The target is a DUF6968 domain-containing protein from Gammaproteobacteria.

Target sequence: MTDIFIERRLTLQNSGEVCVRLFRPTLDDVDYRCDVHIDWPDRQQRLHVFGIDAVQALFLAMQCAHAELLASPEHGSRTLTWLGGYDFGLPLVGALTSSGHGGTYAK

Starting nanobody, numbered sequentially along the chain: QVQLQESGGGLVQAGGSLRLSCKASGITFDIMLTTWYRQAPGKERELVALIFSDGQPATVDSVKGRFTISRDNVQNTVYLEMNNLKPEDTAVYYCNAVISEDLESYWGQGTQVTVSS

Structure prediction before any mutation:
Amino acid sequence: MTDIFIERRLTLQNSGEVCVRLFRPTLDDVDYRCDVHIDWPDRQQRLHVFGIDAVQALFLAMQCAHAELLASPEHGSRTLTWLGGYDFGLPLVGALTSSGHGGTYAK
Amino acid sequence: QVQLQESGGGLVQAGGSLRLSCKASGITFDIMLTTWYRQAPGKERELVALIFSDGQPATVDSVKGRFTISRDNVQNTVYLEMNNLKPEDTAVYYCNAVISEDLESYWGQGTQVTVSS
Repeated sequence: MTDIFIERRLTLQNSGEVCVRLFRPTLDDVDYRCDVHIDWPDRQQRLHVFGIDAVQALFLAMQCAHAELLASPEHGSRTLTWLGGYDFGLPLVGALTSSGHGGTYAK
Repeated sequence: QVQLQESGGGLVQAGGSLRLSCKASGITFDIMLTTWYRQAPGKERELVALIFSDGQPATVDSVKGRFTISRDNVQNTVYLEMNNLKPEDTAVYYCNAVISEDLESYWGQGTQVTVSS
């Protein structure tokens, strides 16, 4: 009962919810492991990532969770939203590296 | 129109190696993320490896140390180098690419990898 995680809840059209949980990174041999749970109303996904330290593992876990959401049929049919939109608020590397000096972020 | 074509699959003995390719064409927007998935008969499709536009890769535990993902920006191709292959790696391997326009994702048709014991 003492599992430490952070979570994001997303909305599915016509009721339902998707829960993304990222668990505290832990040392596994020489790398840090971060477990990721994605709970859909009709299925469960379980995966993990490795990073050189806990911060990188957590960041990669957020990126991998984002990838799974974007590849899902629910995203393809535009029934999955967060805060009413299709930007799920998770890291995507190109978006983070595209800003120049003080540029406005466009969608 | 973005199209993805996987290649490089085939039959290989356990312990062997294969190099899969995912070549993208029709690109009018940046590719933000490319992911390799695999699906064995009767199983759900599972993520295997991914690589972001900055070249940062990740792999799942079951293939850690055996599979390496990389990209060639000149040829718009993402590679999955598979070493020390095991029978449980037998699957159809698919690539998925997310483009910057509305984060649309696209799938290839898949390439069969069969690892014999």

All structures and binding effects here are computed rather than measured, so they may be mistaken.

## Mutant 1

If you try F52Y/D54T/S105N in the binder, what do you expect for binding?

Prediction: A steep decline.

In the starting binder, F52 rests against target Q63, L92 and V93, D54 meets target V93, and S105 hydrogen-bonds to the target's L70 backbone. The mutant cannot be placed reliably, so the cause is unclear. The starting design remains the template, the best so far and the base for further swaps.

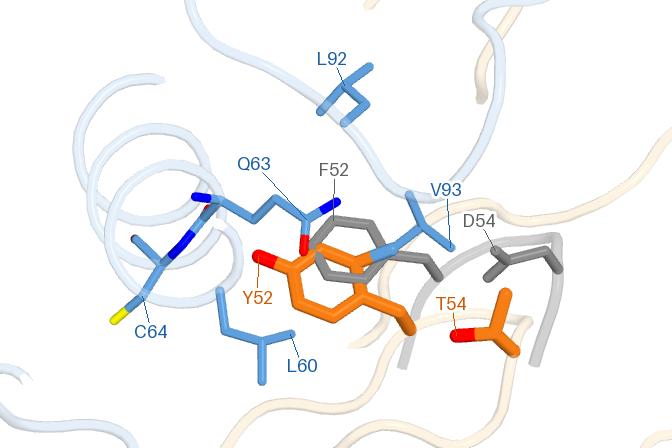
F52Y/D54T near target Q63, L92 and V93, with old side chains gray, new ones orange and target residues blue. Here and below, any dashes link polar atoms that lie close in one sampled model; some don't hold up in repeat predictions, and the text doesn't count them.

## Mutant 2

Is F52L/A58G/L103I predicted to be the better binder?

Prediction: No, it is worse.

Binder F52 loses its ring, and A58 loses a methyl near target L60 and C64. Binder L103, which lies against target L70 and L92, now branches closer to its backbone. Packing may suffer, but the new pose is too uncertain to tell.

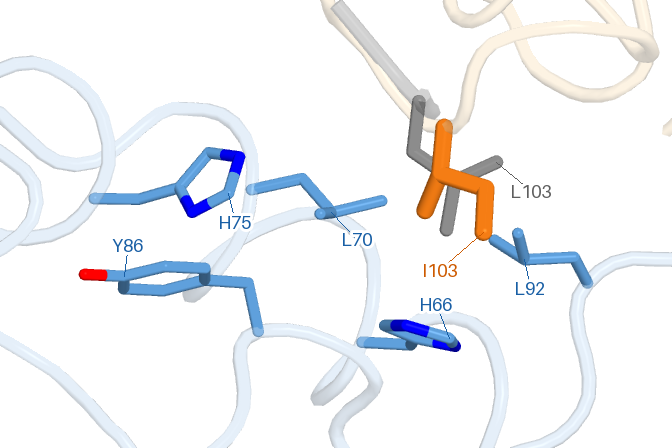
L103I among target H66, L70, H75, Y86 and L92.

## Mutant 3

Does D54V/Q56T/V98M bring stronger binding than the template's?

Prediction: No, binding weakens.

The swaps alter binder D54's contact with target V93, Q56's hydrogen bond to target Q63, and V98's packing against target L70. No dependable pose shows what the replacements do.

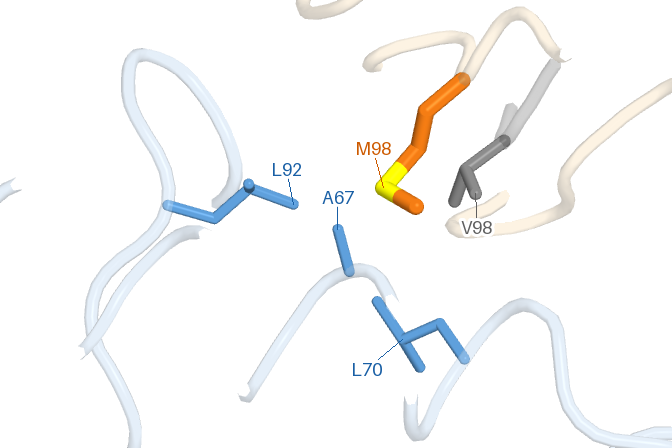
V98M beside target A67, L70 and L92.

## Mutant 4

Is M32A/D102T/S105N an upgrade?

Prediction: No, a downgrade.

Binder M32 spans target L92, G94 and A95, a reach alanine probably cannot match. Binder D102 and S105 make backbone-mediated hydrogen bonds with target R78 and L70, respectively. The mutant's placement is uncertain, as is the fate of these bonds.

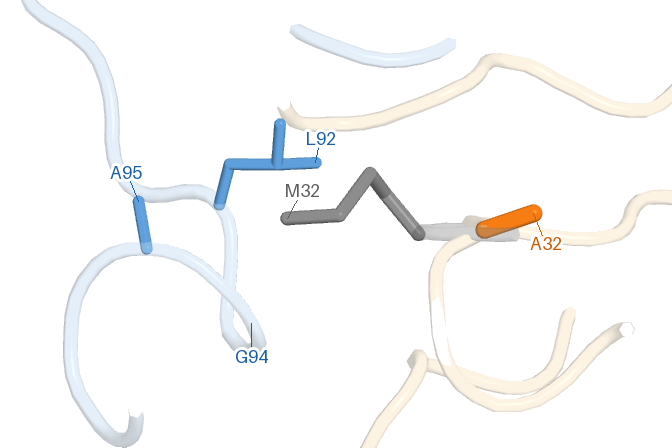
M32A laid onto the earlier pose, near target L92, G94 and A95.

## Mutant 5

Following F52L/D54R/P57V, how does the binder compare with the template?

Prediction: It binds worse.

All three swaps sit in the binder's CDR2 loop. They remove a ring and reverse a charge beside target V93, and replace a rigid proline near target L60. Without a trustworthy pose, none can be singled out.

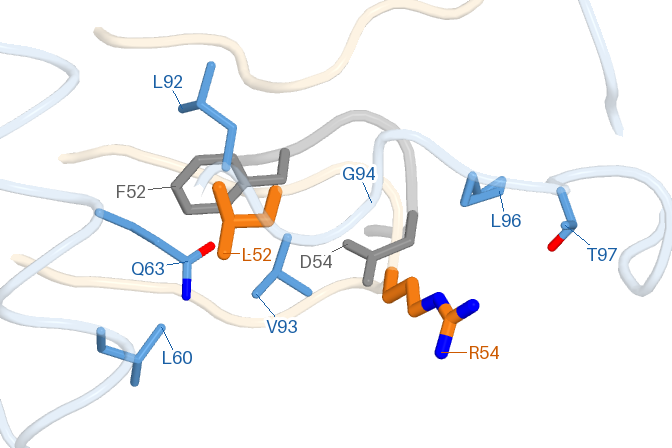
F52L/D54R near target Q63, L92, V93 and G94.

## Mutant 6

Is S100V/E104D an improvement or a regression?

Prediction: Neither; it performs on par.

Binder V100 gains contact with target L92, while D104 keeps glutamate's salt bridge to target R78. The pose shifts, adding a bridge from binder D61 to target R33 but taking binder V98 and L103 off target L70. Gains and losses may cancel, and the template stays.

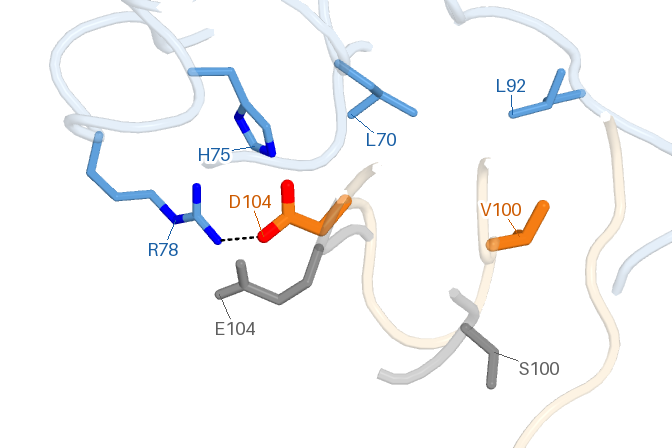
S100V/E104D with target L70, H75, R78 and L92.

## Mutant 7

What would you anticipate from D54L/V98I/L103H?

Prediction: A decline.

Binder V98 and L103 both lean on target L70, and D54 on target V93. The more polar histidine may suit that greasy surface less well, though no reliable pose supports the idea.

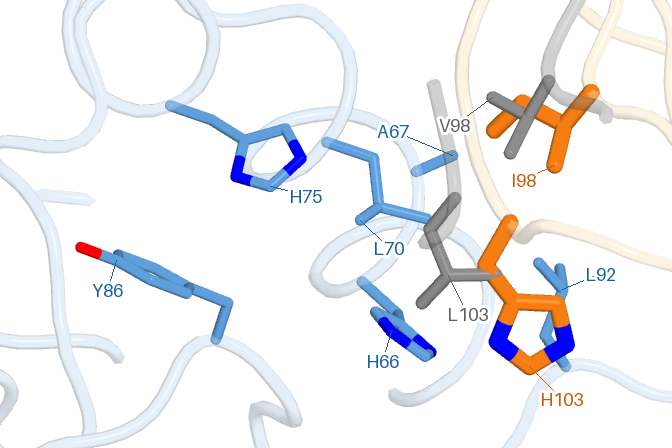
V98I/L103H near target A67, L70, H75 and L92.

## Mutant 8

Does Q56S/P57I make the better binder?

Prediction: Yes, it binds better and becomes the template.

Binder Q56 touches target L60 and hydrogen-bonds to target Q63, whereas serine only grazes target Q63 and G94. Binder residue 57 just brushes target L60 either way. These contacts do not explain the gain.

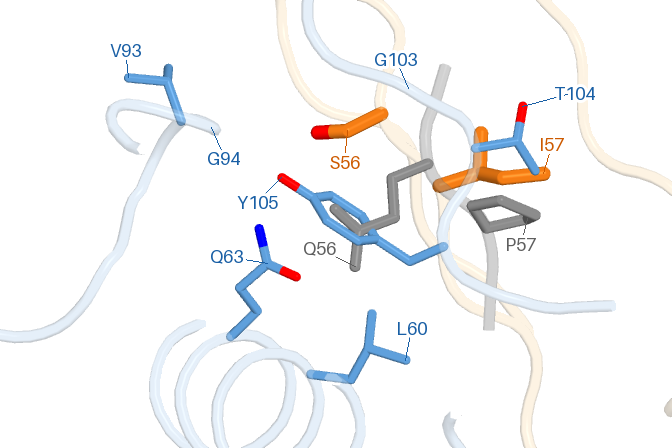
Q56S/P57I near target L60, Q63, V93 and G94.

## Mutant 9

Does F52A/S53I/N96F strengthen binding?

Prediction: Yes, binding is stronger, and all three swaps carry forward.

Binder I53 presses against target V93, which serine hardly reaches. Binder F96 covers target L70 and A71, where asparagine meets only A71. Binder A52 gives up most of the old ring's contacts, and the pose shifts, letting binder Y37 hydrogen-bond to target E68. The new hydrophobic packing plausibly outweighs the losses.

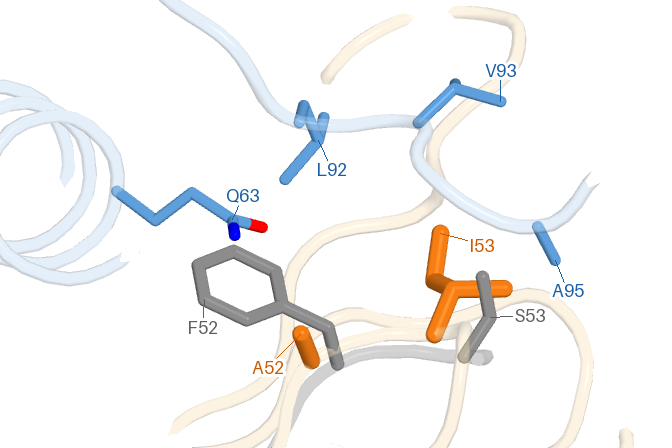
F52A/S53I near target Q63, L92 and V93, with the old binder laid onto the new pose.

## Mutant 10

Is F96Y/I99T a step up?

Prediction: No, a step down.

Binder Y96 keeps the packing against target L70 and A71 and adds hydrogen bonds to their backbones. Binder residue 99 still only skims target L92, while binder L50 loses target Q63. Perhaps the new bonds fail to repay the cost of stripping water from the hydroxyl, but I99T could also be responsible.

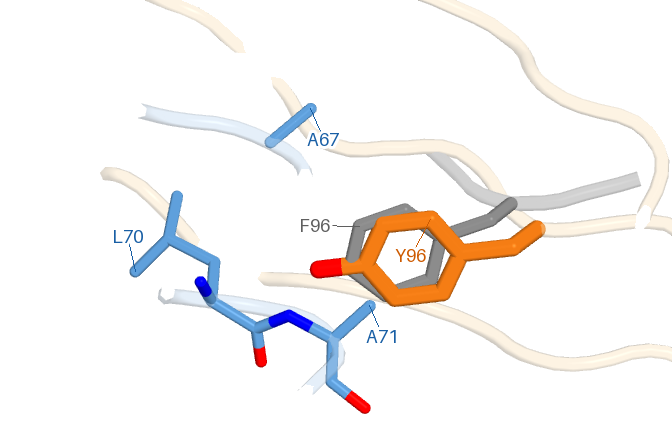
F96Y beside target A67, L70 and A71.

## Mutant 11

After L33F/S56A, how does binding compare with the template's?

Prediction: It is far worse.

Binder F33 keeps target L92 but trades target Q63 for A67 as the pose shifts. Binder residue 56 is peripheral in both forms. The stiff, broad ring may fit poorly against the target helix.

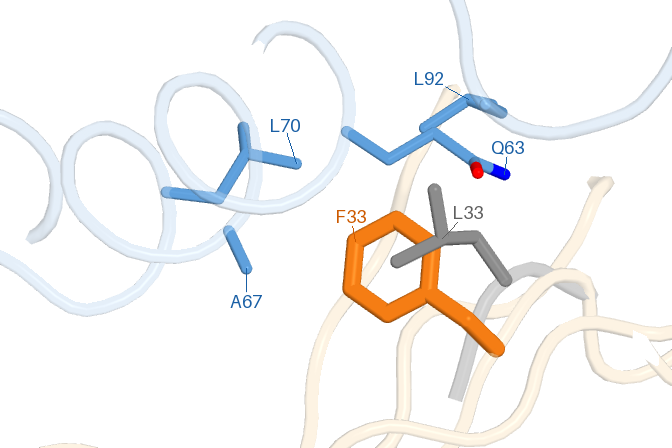
L33F among target Q63, A67, L70 and L92.

## Mutant 12

Does L33M/I99N/E104D mark an improvement or a regression?

Prediction: An improvement, and the new template.

Binder M33 keeps leucine's contacts with target Q63 and L92 and adds A67, plausibly because its unbranched chain can bend to meet them all. Binder D61 also gains a backbone-to-backbone hydrogen bond with target H48. Binder residue 99 stays marginal, and 104 has no lasting contact before or after. Methionine is the likeliest contributor, though it is never tested alone.

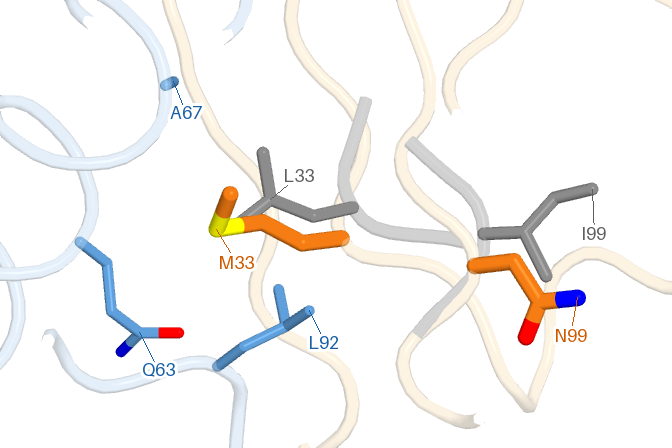
L33M/I99N with target Q63, A67 and L92.

## Mutant 13

If you try M33L/T59W/V98Y, what happens to binding?

Prediction: A large decline.

Back at leucine, binder residue 33 loses target Q63. The binder's bulkier W59 and Y98 find no new partners. The pose moves, breaking the hydrogen bonds from binder Y37 to target E68 and from binder D61 to target H48, so the added bulk may be displacing the framework.

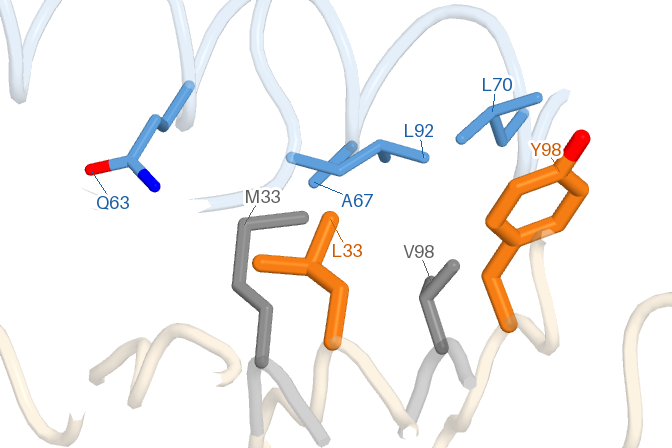
M33L/V98Y near target Q63, A67, L70 and L92.

## Mutant 14

Is F29L/S100V expected to outdo the template?

Prediction: No, it is worse.

Binder residue 100 touches target L92 as serine or valine, and binder residue 29 has no stable target contact in either form. The contacts leave the loss unexplained, though F29 might help shape its own loop.

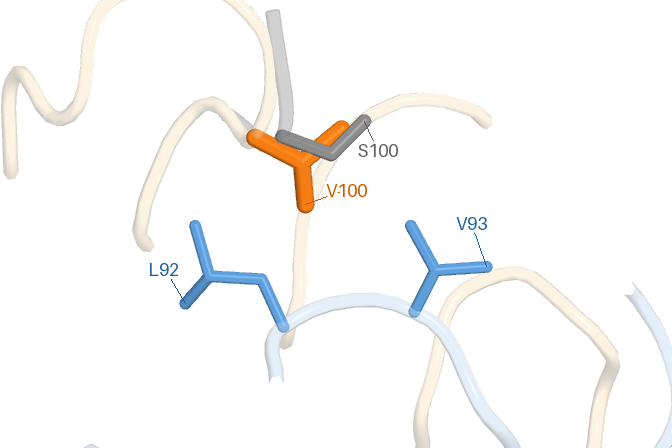
S100V beside target L92 and V93.

## Mutant 15

Does L50P/A58K/S105Q tighten binding?

Prediction: No, binding weakens sharply.

Binder P50 keeps target C64 but loses Q63, and binder K58 abandons alanine's contact with target L60. Proline may distort the strand, while a charge is a poor partner for leucine. In the shifted pose, binder Q105 hydrogen-bonds to the target backbone at L70 and S72, apparently too little to compensate.

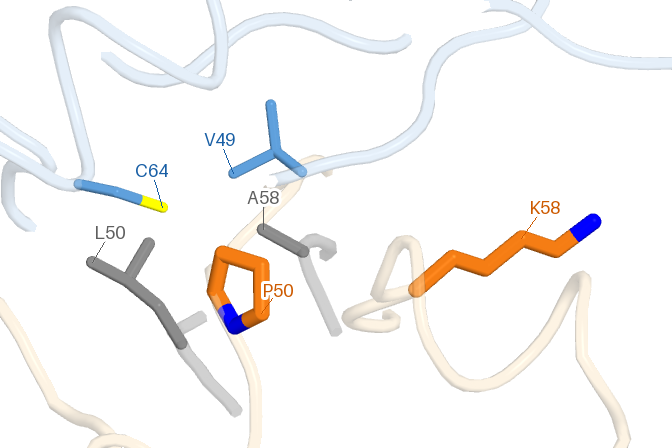
L50P/A58K near target V49 and C64, with the old binder laid onto the new pose.

## Mutant 16

Is T28V/D30L/L103R an upgrade?

Prediction: No, a major downgrade.

Binder R103 forms a salt bridge with target D87 but surrenders leucine's packing against target L92, and an exposed ion pair may be poor compensation. Binder residues 28 and 30 at most graze target A106. The backbone bond from binder D61 to target H48 also disappears.

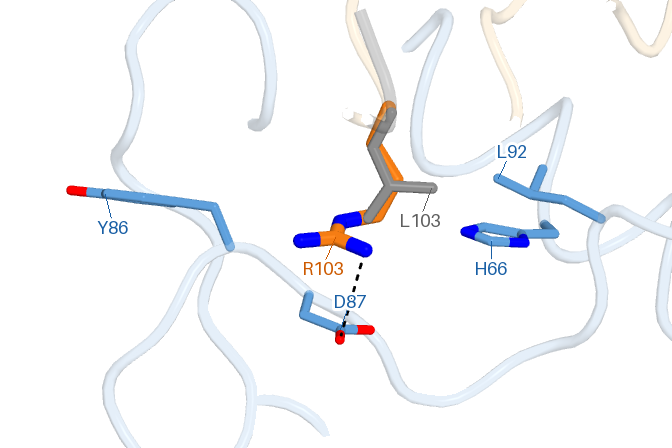
L103R among target H66, Y86, D87 and L92.

## Mutant 17

With I57W/A58M/L103Y, how does the binder measure up to the template?

Prediction: It binds far worse.

Binder M58 extends beyond target L60 to C64 and T104, and binder Y103 keeps target D87 and L92, while W57 hardly engages. But the pose shifts, costing binder M33, Y37 and L47 their respective contacts with target Q63, A67 and C64. The larger side chains may loosen the fit along that helix.

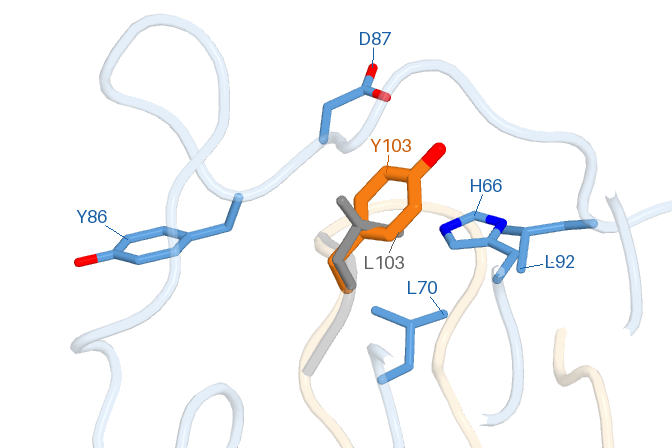
L103Y near target L70, D87 and L92, with the old binder laid onto the new pose.

## Mutant 18

For binding, is I31S/M33A/S100F progress or regression?

Prediction: A severe regression.

Binder A33 retains target L92 but no longer reaches Q63 or A67, probably leaving a gap. Binder F100 meets target V93 in place of L92, and binder residue 31 stays outside the interface.

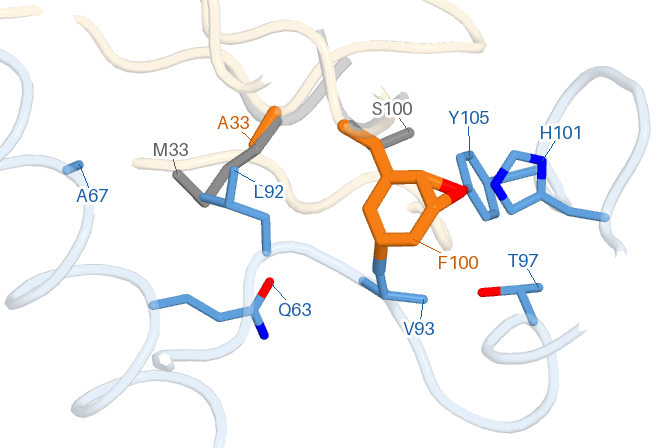
M33A/S100F near target Q63, A67, L92 and V93.

## Mutant 19

What outcome would you expect from T28V/T59V?

Prediction: A decline.

Each swap replaces a hydroxyl with a methyl. Binder residue 28 makes no steady contact, and 59 only skirts the target strand around H48 and F50. Nearby, binder D61 loses its backbone bond to target H48, so T59 may help position that segment.

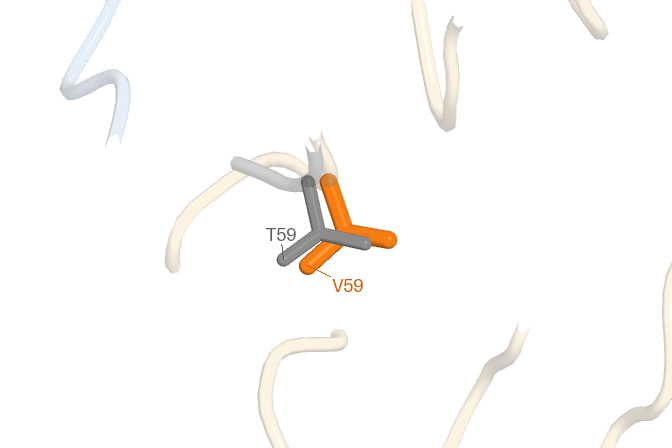
T59V, with no target residue close enough to be drawn.

## What this target wants

The best design overall is mutant 12, predicted to bind far better than the start. It carries L33M/F52A/S53I/Q56S/P57I/N96F/I99N/E104D.

Final sequence: QVQLQESGGGLVQAGGSLRLSCKASGITFDIMMTTWYRQAPGKERELVALIAIDGSIATVDSVKGRFTISRDNVQNTVYLEMNNLKPEDTAVYYCFAVNSEDLDSYWGQGTQVTVSS

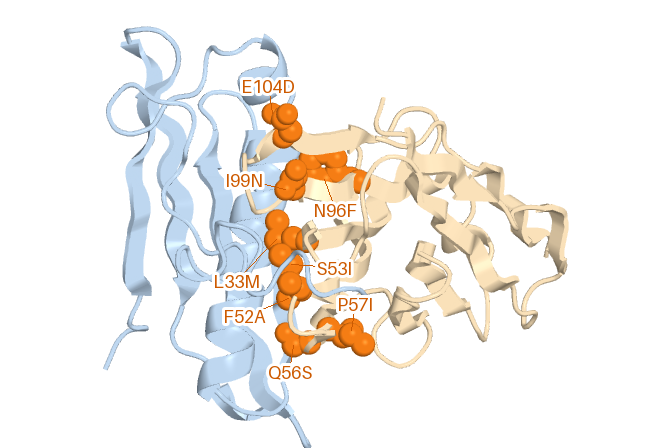
The final complex, with the target pale blue, the binder pale orange and side chains that differ from the start as orange spheres.

The final interface is modelled with confidence, although swaps always come in groups, so lessons about single positions are inferences.

The predictions favor close-fitting hydrophobic side chains over the target's L60–A71 helical stretch and its L92–V93 loop. On the binder, that means flexible M33 spanning helix and loop, I53 against target V93, and F96 over target L70 and A71. Binder V98, L103 and the small S100 gather around target L92, while binder L50 and the compact A58 line the helix.

They also favor keeping the framework engaged. Binder Y37 hydrogen-bonds to target A67 and E68, with binder L47 and W107 packing alongside. Binder D61 pairs with the backbone of target H48, and binder K64 forms a salt bridge with target D31.

The predictions disfavor mutants carrying alanine or phenylalanine at binder position 33, proline at 50, long side chains at 58, or replacements for T59, V98 or L103. An extra hydrogen bond or salt bridge is no assurance of better predicted binding, especially when existing packing is lost along the way.